Nanobody mutations against ribosomal protein eS24

The target is small ribosomal subunit protein eS24 from an unclassified Candidatus Bathyarchaeota.

Target sequence: MELKHVTYRYNPLLERKEVYFEIDHSDVGSTPKRAEVRKLLAEHFGVEVGKVIVRKIETTTGTMVTRGEAHIYDSVEMAMFVEPDYILKRNQVITEEGEKAEEASEG

Starting nanobody, numbered sequentially along the chain: EVQLVESGGGLVQPGRSLTLSCAASGFTDIIDGMGWYRQAPGKQRELVAAIRGARILLADSVKGRFTISRDNAKNSIYLQMNSLRPEDTALYYCAARVDSPRVELYWGQGTQVTVSS

The predicted pose of the binder on its target:
Amino acid sequence: MELKHVTYRYNPLLERKEVYFEIDHSDVGSTPKRAEVRKLLAEHFGVEVGKVIVRKIETTTGTMVTRGEAHIYDSVEMAMFVEPDYILKRNQVITEEGEKAEEASEG
Amino acid sequence: EVQLVESGGGLVQPGRSLTLSCAASGFTDIIDGMGWYRQAPGKQRELVAAIRGARILLADSVKGRFTISRDNAKNSIYLQMNSLRPEDTALYYCAARVDSPRVELYWGQGTQVTVSS
């Protein structure tokens, strides 16, 4: 799968990049998982995956293109202050208890 | 009406201390985080310290010198500023985060802190 059409604006007040992107996943055929999207964005921007918060991903039915929005924070701590807890949990930034999560290995 | 009221700013000599206070009122939604930002002339507003639940954030520039605390009964936060430096001179804003699907920050009017000989 490959990132396409990546654009962003920097929000200095919230210390984050507000990113819009597309993913062509015709090589794998299935909708990308959130963790895979986080990794692709982290590699593209040269940042730690823990700073990447995927907000929204949406695949048009019958296509191999996913569109999405992400926030990439200057620090994990800023993400933990700003983002809703359910978003932090879905991105595995915090545990169900609300504690900072250890970064999981992807196989 | 939603209000964040800062107090405690002033003129102090380097090496001295100040305590800032921020009281929140008029919120109908749950406030789940509060913090302090500052803006020096000609610079962007930056995060200084924040509390959200058990999570505490401190900017690297103030670690070891500033402490943030919260009084939930009064919907208030405090910023203890020790060992103040001229570079801490700024307009200090209180911010509140409301628990919602969309991130919303509410801002106070600011309180001036000036550190000068």

All structures here are computer models, and the effects on binding are predicted from those models rather than measured.

The first candidate is T28→I in CDR1, where the threonine makes no lasting contact with the target. The predicted call is that it enhances binding over the starting design. The isoleucine makes no lasting contact either, but the interface adjusts elsewhere. Binder Y37 gains a hydrogen bond to the backbone of target L13, binder L57 moves from target F81 to M78, and binder V103 leaves target P84. Any benefit is presumably indirect. I28 is carried forward, and this design becomes the parent, the best so far, against which new candidates are compared.

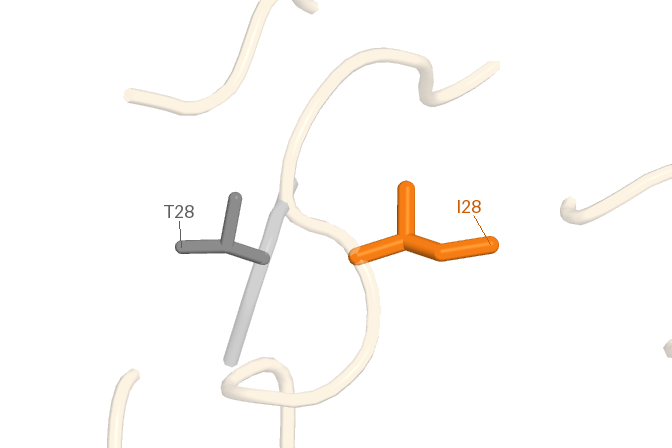
T28→I with the old binder overlaid on the new pose, old side chain gray and new orange; target residues, blue in close-ups, are too distant to appear. The close-ups each come from a single predicted structure, whose polar contacts are dashed; the discussion ignores those that don't recur across predictions.

P101→G replaces a CDR3 proline that has no steady partner on the target. In the prediction, the change seems to hurt. The glycine also finds no partner, while the framework rearranges: binder Y37 trades target L13 for M78, binder Q44 leaves target P12, and binder E46 and L47 reach target E15 and E77, respectively. Proline restricts a backbone and glycine frees it, so a looser CDR3 may be the cost.

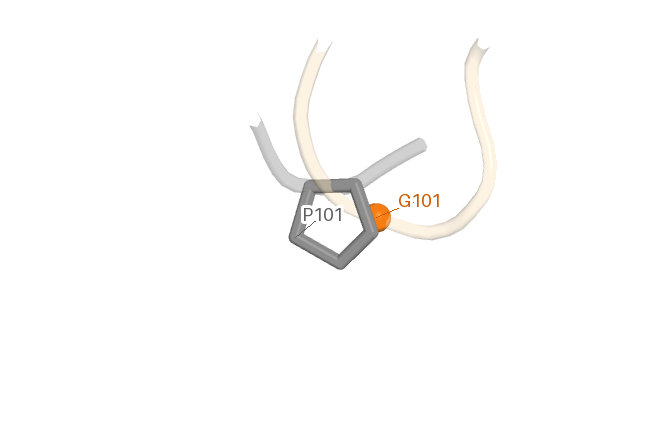
P101→G with the old binder overlaid on the new pose and no target residue in range.

Next door in CDR3, S100→I changes a serine that also lacks a stable target contact. By the prediction, it may render the binder less potent than the parent. The isoleucine gains no contact of its own. Binder Y37 moves from target L13 to M78 and F81, and binder L57 from target M78 to F81. A bulky, branched residue may suit this loop poorly, though the contacts give no direct explanation.

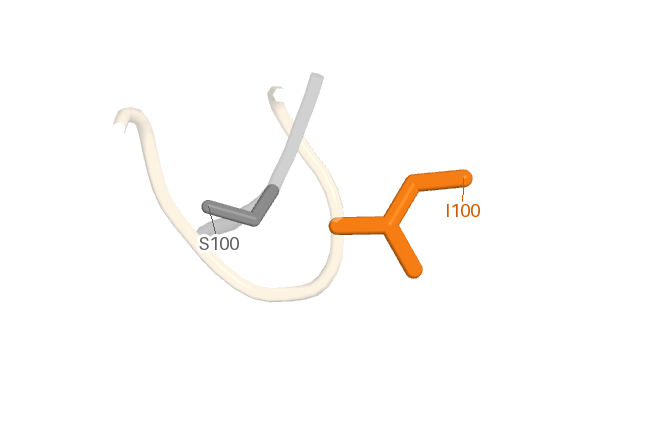
S100→I with the old binder laid over the new pose and no target residue nearby.

L105→V shortens the CDR3 leucine that rests against target L14. Relative to the parent, it is predicted to be detrimental to binding. The valine still reaches target L14 and adds F81, but binder Y37 again swaps target L13 for M78 and F81, and binder Q44 loses target P12. Leucine's extra length may set a better spacing against this hydrophobic loop, so touching more residues need not mean a better fit.

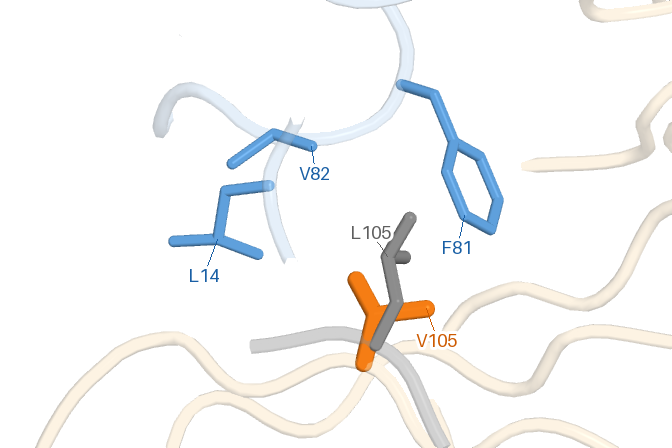
L105→V beside target L14, F81 and V82, with the old binder overlaid on the new pose.

D99→A removes a CDR3 carboxylate that only grazes target P84. The predicted call is reduced binding. The alanine has no steady contact, and binder Q44 comes away from target P12. Alanine may be too short to reach the target here, or the acidic group may help organize CDR3.

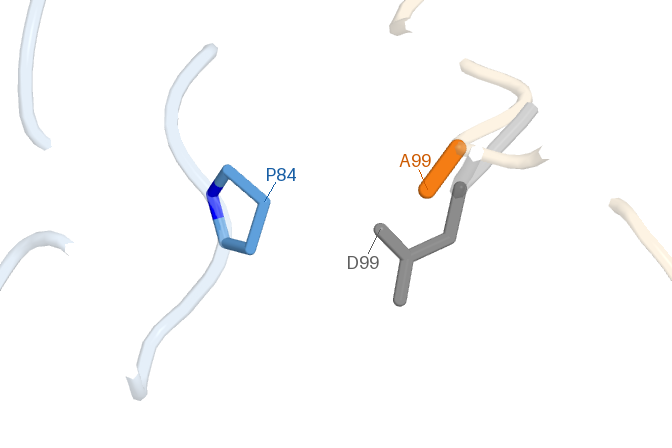
D99→A beside target P84.

R97→Q changes a CDR3 arginine that lies against target F81 and V82 and hydrogen-bonds to the V82 backbone. The change seems to hurt predicted binding. Glutamine keeps the hydrogen bond but loses the packing, and binder R55 loses its bond to the backbone of target G98. Arginine's long side chain probably supplies useful contact surface as well as a polar tip.

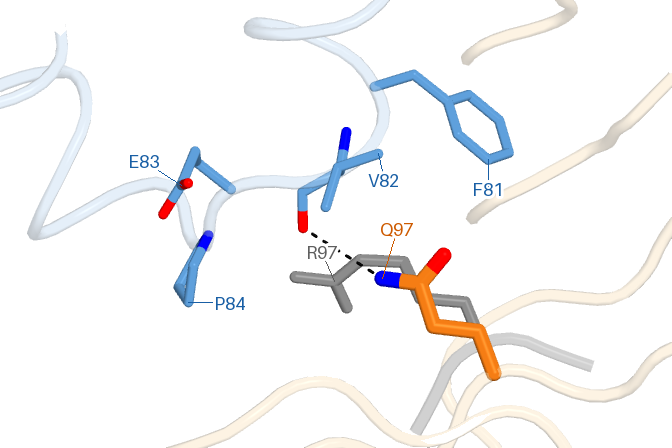
R97→Q with target F81, V82, E83 and P84.

R97→W puts a large aromatic group in place of the same arginine on target F81 and V82. As modelled, it may render the binder far less potent than the parent. Tryptophan touches target F81 but loses both the packing and the hydrogen bond at V82. Binder R55 also loses its hold on target M80. The rigid ring probably cannot follow arginine's path to the backbone, and it appears to disturb the CDR2 contacts too.

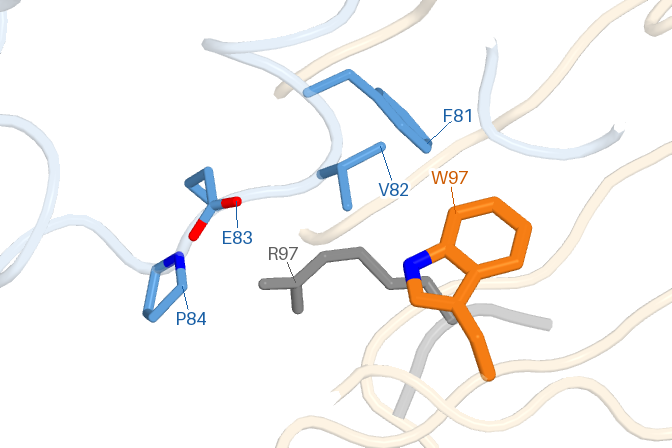
R97→W with target F81, V82, E83 and P84.

E104→Q neutralizes a CDR3 glutamate that has no regular contact with the target. The models suggest it is likely detrimental to binding. Glutamine makes no regular contact either, yet binder Y37 shifts from target L13 to M78 and F81, binder L47 meets target E77, and binder Q44 leaves target P12. This resembles the rearrangement seen with P101→G, but the contacts do not show why the charge matters.

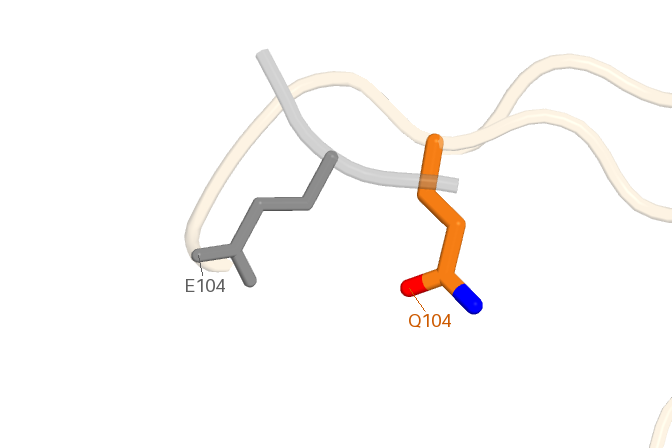
E104→Q, with no target residue close enough to draw.

R55→H alters a CDR2 arginine that lies against target M80, hydrogen-bonds to the backbones of target M80 and G98, and forms a salt bridge with target D85. The predicted call is greatly reduced binding. Histidine retains the M80 packing and the G98 bond, but the M80 hydrogen bond and the salt bridge disappear. Binder E104 also ends up near the like-charged target E18. Shorter and mostly neutral, histidine probably cannot span these partners or balance the acid.

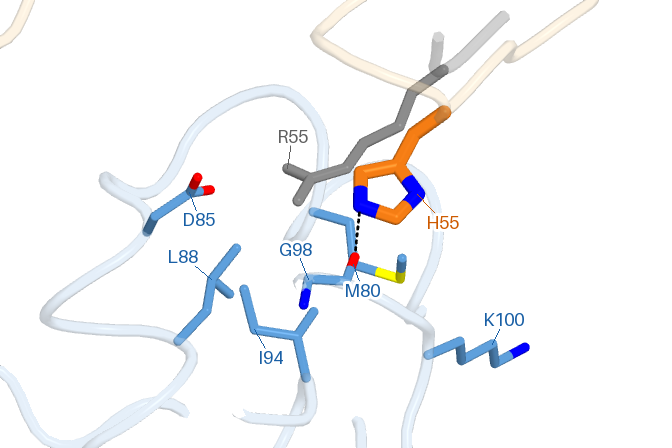
R55→H among target M80, D85, L88, I94, G98 and K100.

R97→K keeps the positive charge at the CDR3 position that covers target F81 and V82 and bonds to the V82 backbone. In the models, this change seems to hurt. Lysine retains only the packing against target V82, and binder R55 loses its bond to target G98. Charge alone appears insufficient here. Arginine's flat guanidinium group offers several hydrogen-bond donors and a packing face that lysine's amine lacks.

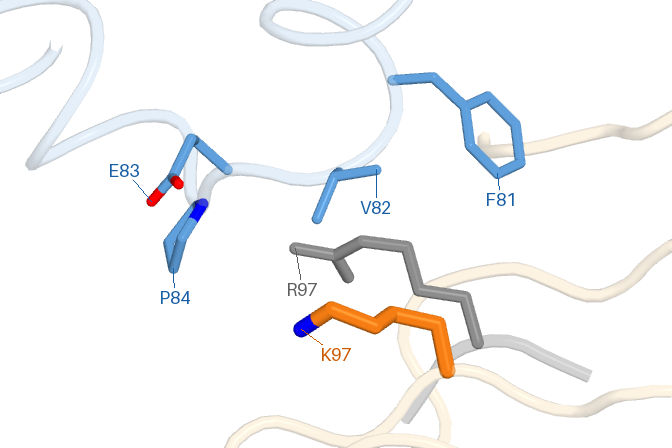
R97→K with target F81, V82, E83 and P84.

I51→L swaps isomers at a CDR2 position in marginal contact with target F81. The prediction is that it may leave the binder less potent than the parent. Leucine's contact is just as marginal, while binder L105 picks up target F81 and binder Q44 loses target P12. These contacts explain little, though isoleucine's shape may support CDR2 better from within the nanobody.

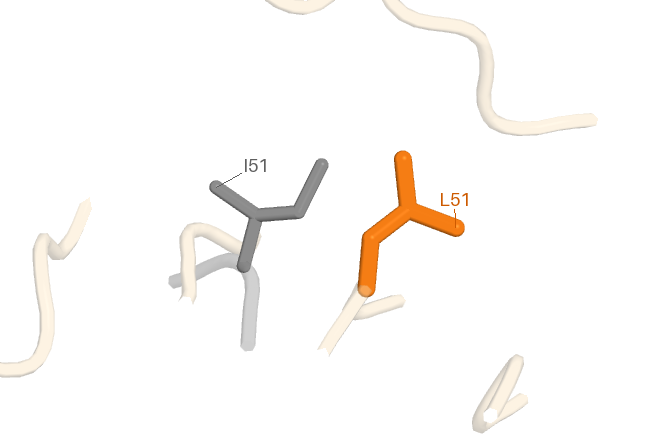
I51→L, with no target residue near enough to show.

R52→I replaces a CDR2 arginine that hydrogen-bonds to the backbones of target M80, F81 and E83, leans on F81, and pairs with target D85. It is predicted to be highly detrimental to binding. Isoleucine keeps only the F81 packing, and the pose shifts, with binder Y37 moving from target L13 to M78 and F81. Backbone carbonyls at the end of a helix are good hydrogen-bond acceptors, and a hydrocarbon side chain probably fails here because it can serve neither them nor the nearby acid.

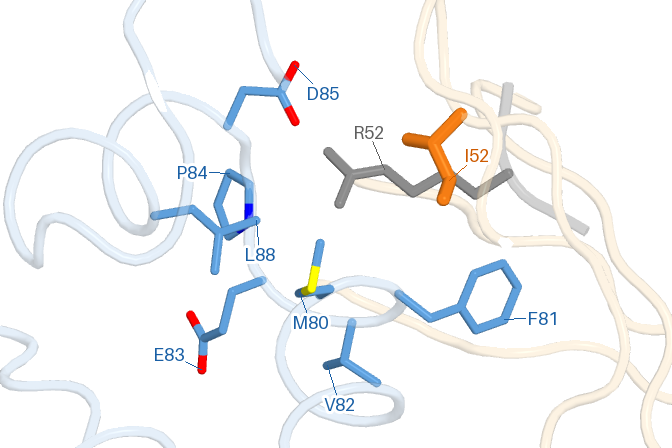
R52→I with target M80 through D85 and L88.

D29→F exchanges an acid for an aromatic ring at a CDR1 position with no persistent target contact. The predicted call is enhanced binding. Phenylalanine has no persistent contact either, and nothing is clearly gained or lost elsewhere, so the contacts do not explain the result. Removing a negative charge could help against an acidic site, or the loop's shape could change. F29 joins I28 in the new parent.

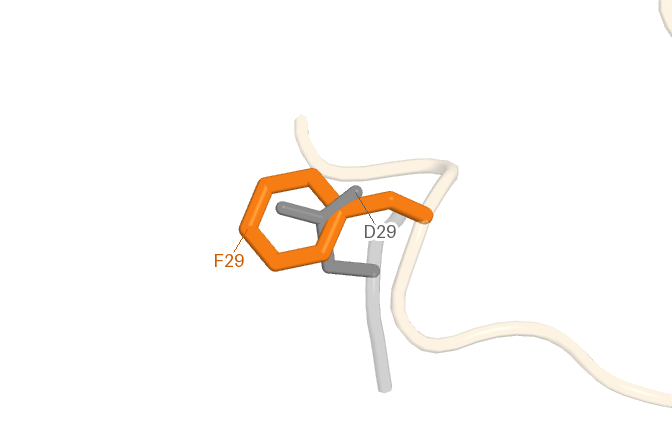
D29→F, with no target residue in drawing range.

G33→I adds a branched side chain where a CDR1 glycine just brushes target F81. The change seems to hurt predicted binding badly. Isoleucine presses against target F81 and V82, but binder R97 loses both its packing and its backbone hydrogen bond at F81. The likely lesson is that glycine leaves room for the arginine to reach the target, and filling that room costs more than it returns.

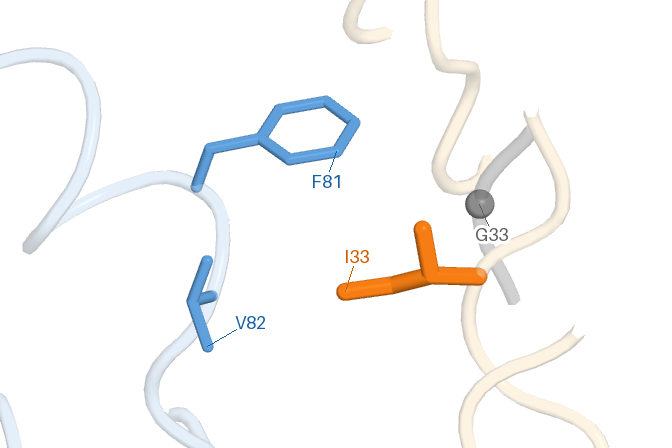
G33→I next to target F81 and V82.

L105→T puts a small polar residue in place of the CDR3 leucine that contacts target L14. According to the models, it may render the binder far less potent than the parent. No reliable pose emerges, so new contacts cannot be assigned. Threonine has roughly valine's shape with a hydroxyl replacing one methyl, and the two mutations together suggest that this position needs both length and hydrophobicity.

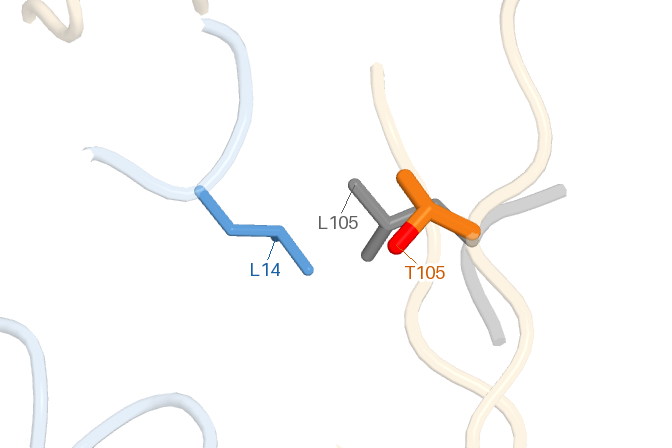
L105→T next to target L14.

A50→Y enlarges a CDR2 alanine that sits against target F81. Relative to the parent, it is expected to be detrimental to binding. Tyrosine contacts target M80 and F81 and adds a hydrogen bond to the M80 backbone. However, binder Y37 and Q44 leave target L13 and P12, and Y37 settles on target M78 and F81. The larger ring probably makes its local gains at the expense of how the framework sits.

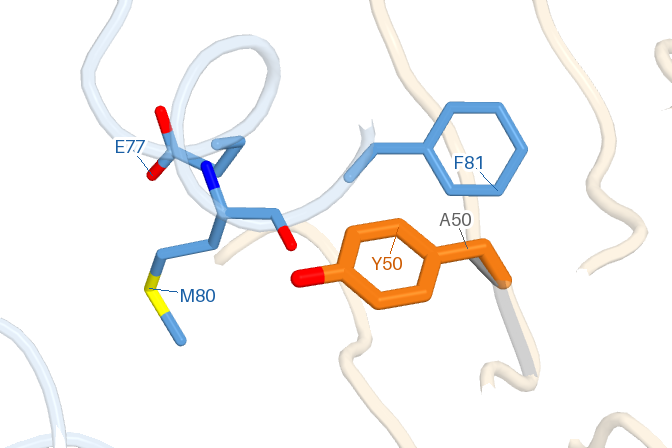
A50→Y with target E77, M80 and F81, the old binder overlaid on the new pose.

R97→Y changes the CDR3 arginine that, in the current parent, lies on target F81 and bonds to the backbones of target F81, V82 and E83. The predicted call is reduced binding. Tyrosine packs against target L14 and F81 but makes none of those bonds. A new backbone hydrogen bond from binder P101 to the target's own R55 apparently does not compensate. As with glutamine, tryptophan and lysine, the replacement seems unable to combine packing with backbone bonding.

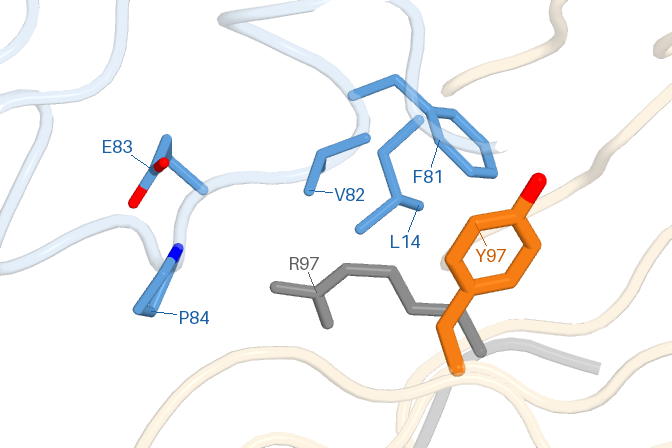
R97→Y with target L14 and F81 through P84.

R52→H places a shorter polar ring where the CDR2 arginine rests on target F81, bonds to the backbones of target M80, F81 and E83, and bridges to target D85. In the prediction, the change seems to hurt severely. The binder's placement is too uncertain to read contacts from. Together with R52→I, this suggests that the site depends on arginine's combination of reach, charge and multiple donors.

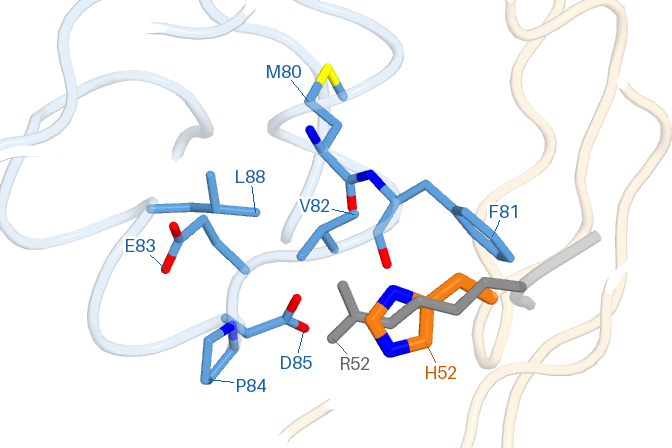
R52→H with target M80 through D85 and L88.

D99→E adds one methylene to the CDR3 aspartate, which in this parent rests against target P84. It is predicted to be beneficial for binding. Glutamate contacts the same proline, with no clear change elsewhere, so the contacts alone do not account for the gain. The longer chain may fit the ring more comfortably while keeping the charge, which would agree with the loss seen for alanine. E99 is kept.

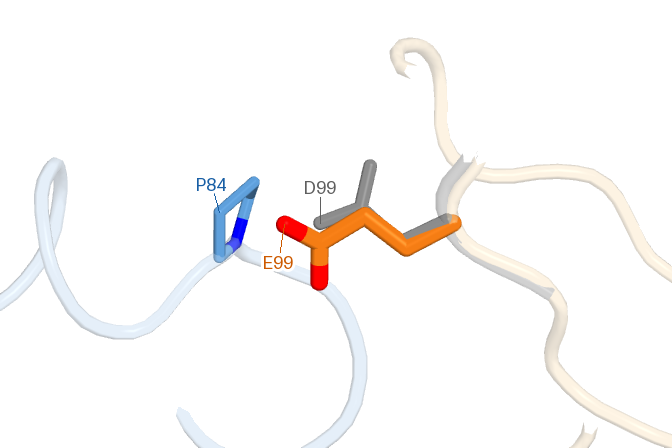
D99→E beside target P84.

The best design overall carries T28→I, D29→F and D99→E. It is predicted to bind far better than the starting nanobody, and its interface is modelled with confidence.

Final sequence: EVQLVESGGGLVQPGRSLTLSCAASGFIFIIDGMGWYRQAPGKQRELVAAIRGARILLADSVKGRFTISRDNAKNSIYLQMNSLRPEDTALYYCAARVESPRVELYWGQGTQVTVSS

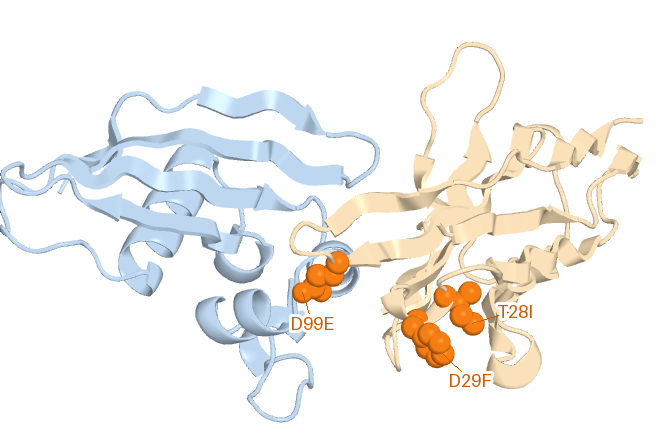
The final complex, with the target pale blue, the binder pale orange and the side chains that differ from the start as orange spheres.

The predictions favor a binder that engages target M80 through D85 with three arginines. Binder R52 and R55 donate hydrogen bonds to the target backbone and both pair with target D85, while binder R97 bonds to the backbones of target F81, V82 and E83. Each also packs against target M80 or F81. Every replacement tried at these positions lowers predicted binding, including lysine at 97.

Around the arginines, the models favor small residues near target F81, namely binder G33 and A50, and a leucine at binder 105 against target L14. In the final model, binder Y37, R45 and W107 gather around target L13, binder L47 and L57 cover target M78, and binder E99 and V103 meet target P84. Away from steady contact, the predictions prefer hydrophobic I28 and F29 in CDR1 and leave binder I51, S100, P101 and E104 as they are, for reasons the contacts do not settle.

The predictions argue against substituting the three arginines, adding bulk at binder 33 or 50, and making binder 105 shorter or polar. They also disfavor each mutation that moves binder Y37 off target L13, although no candidate shows that this movement is itself the cause.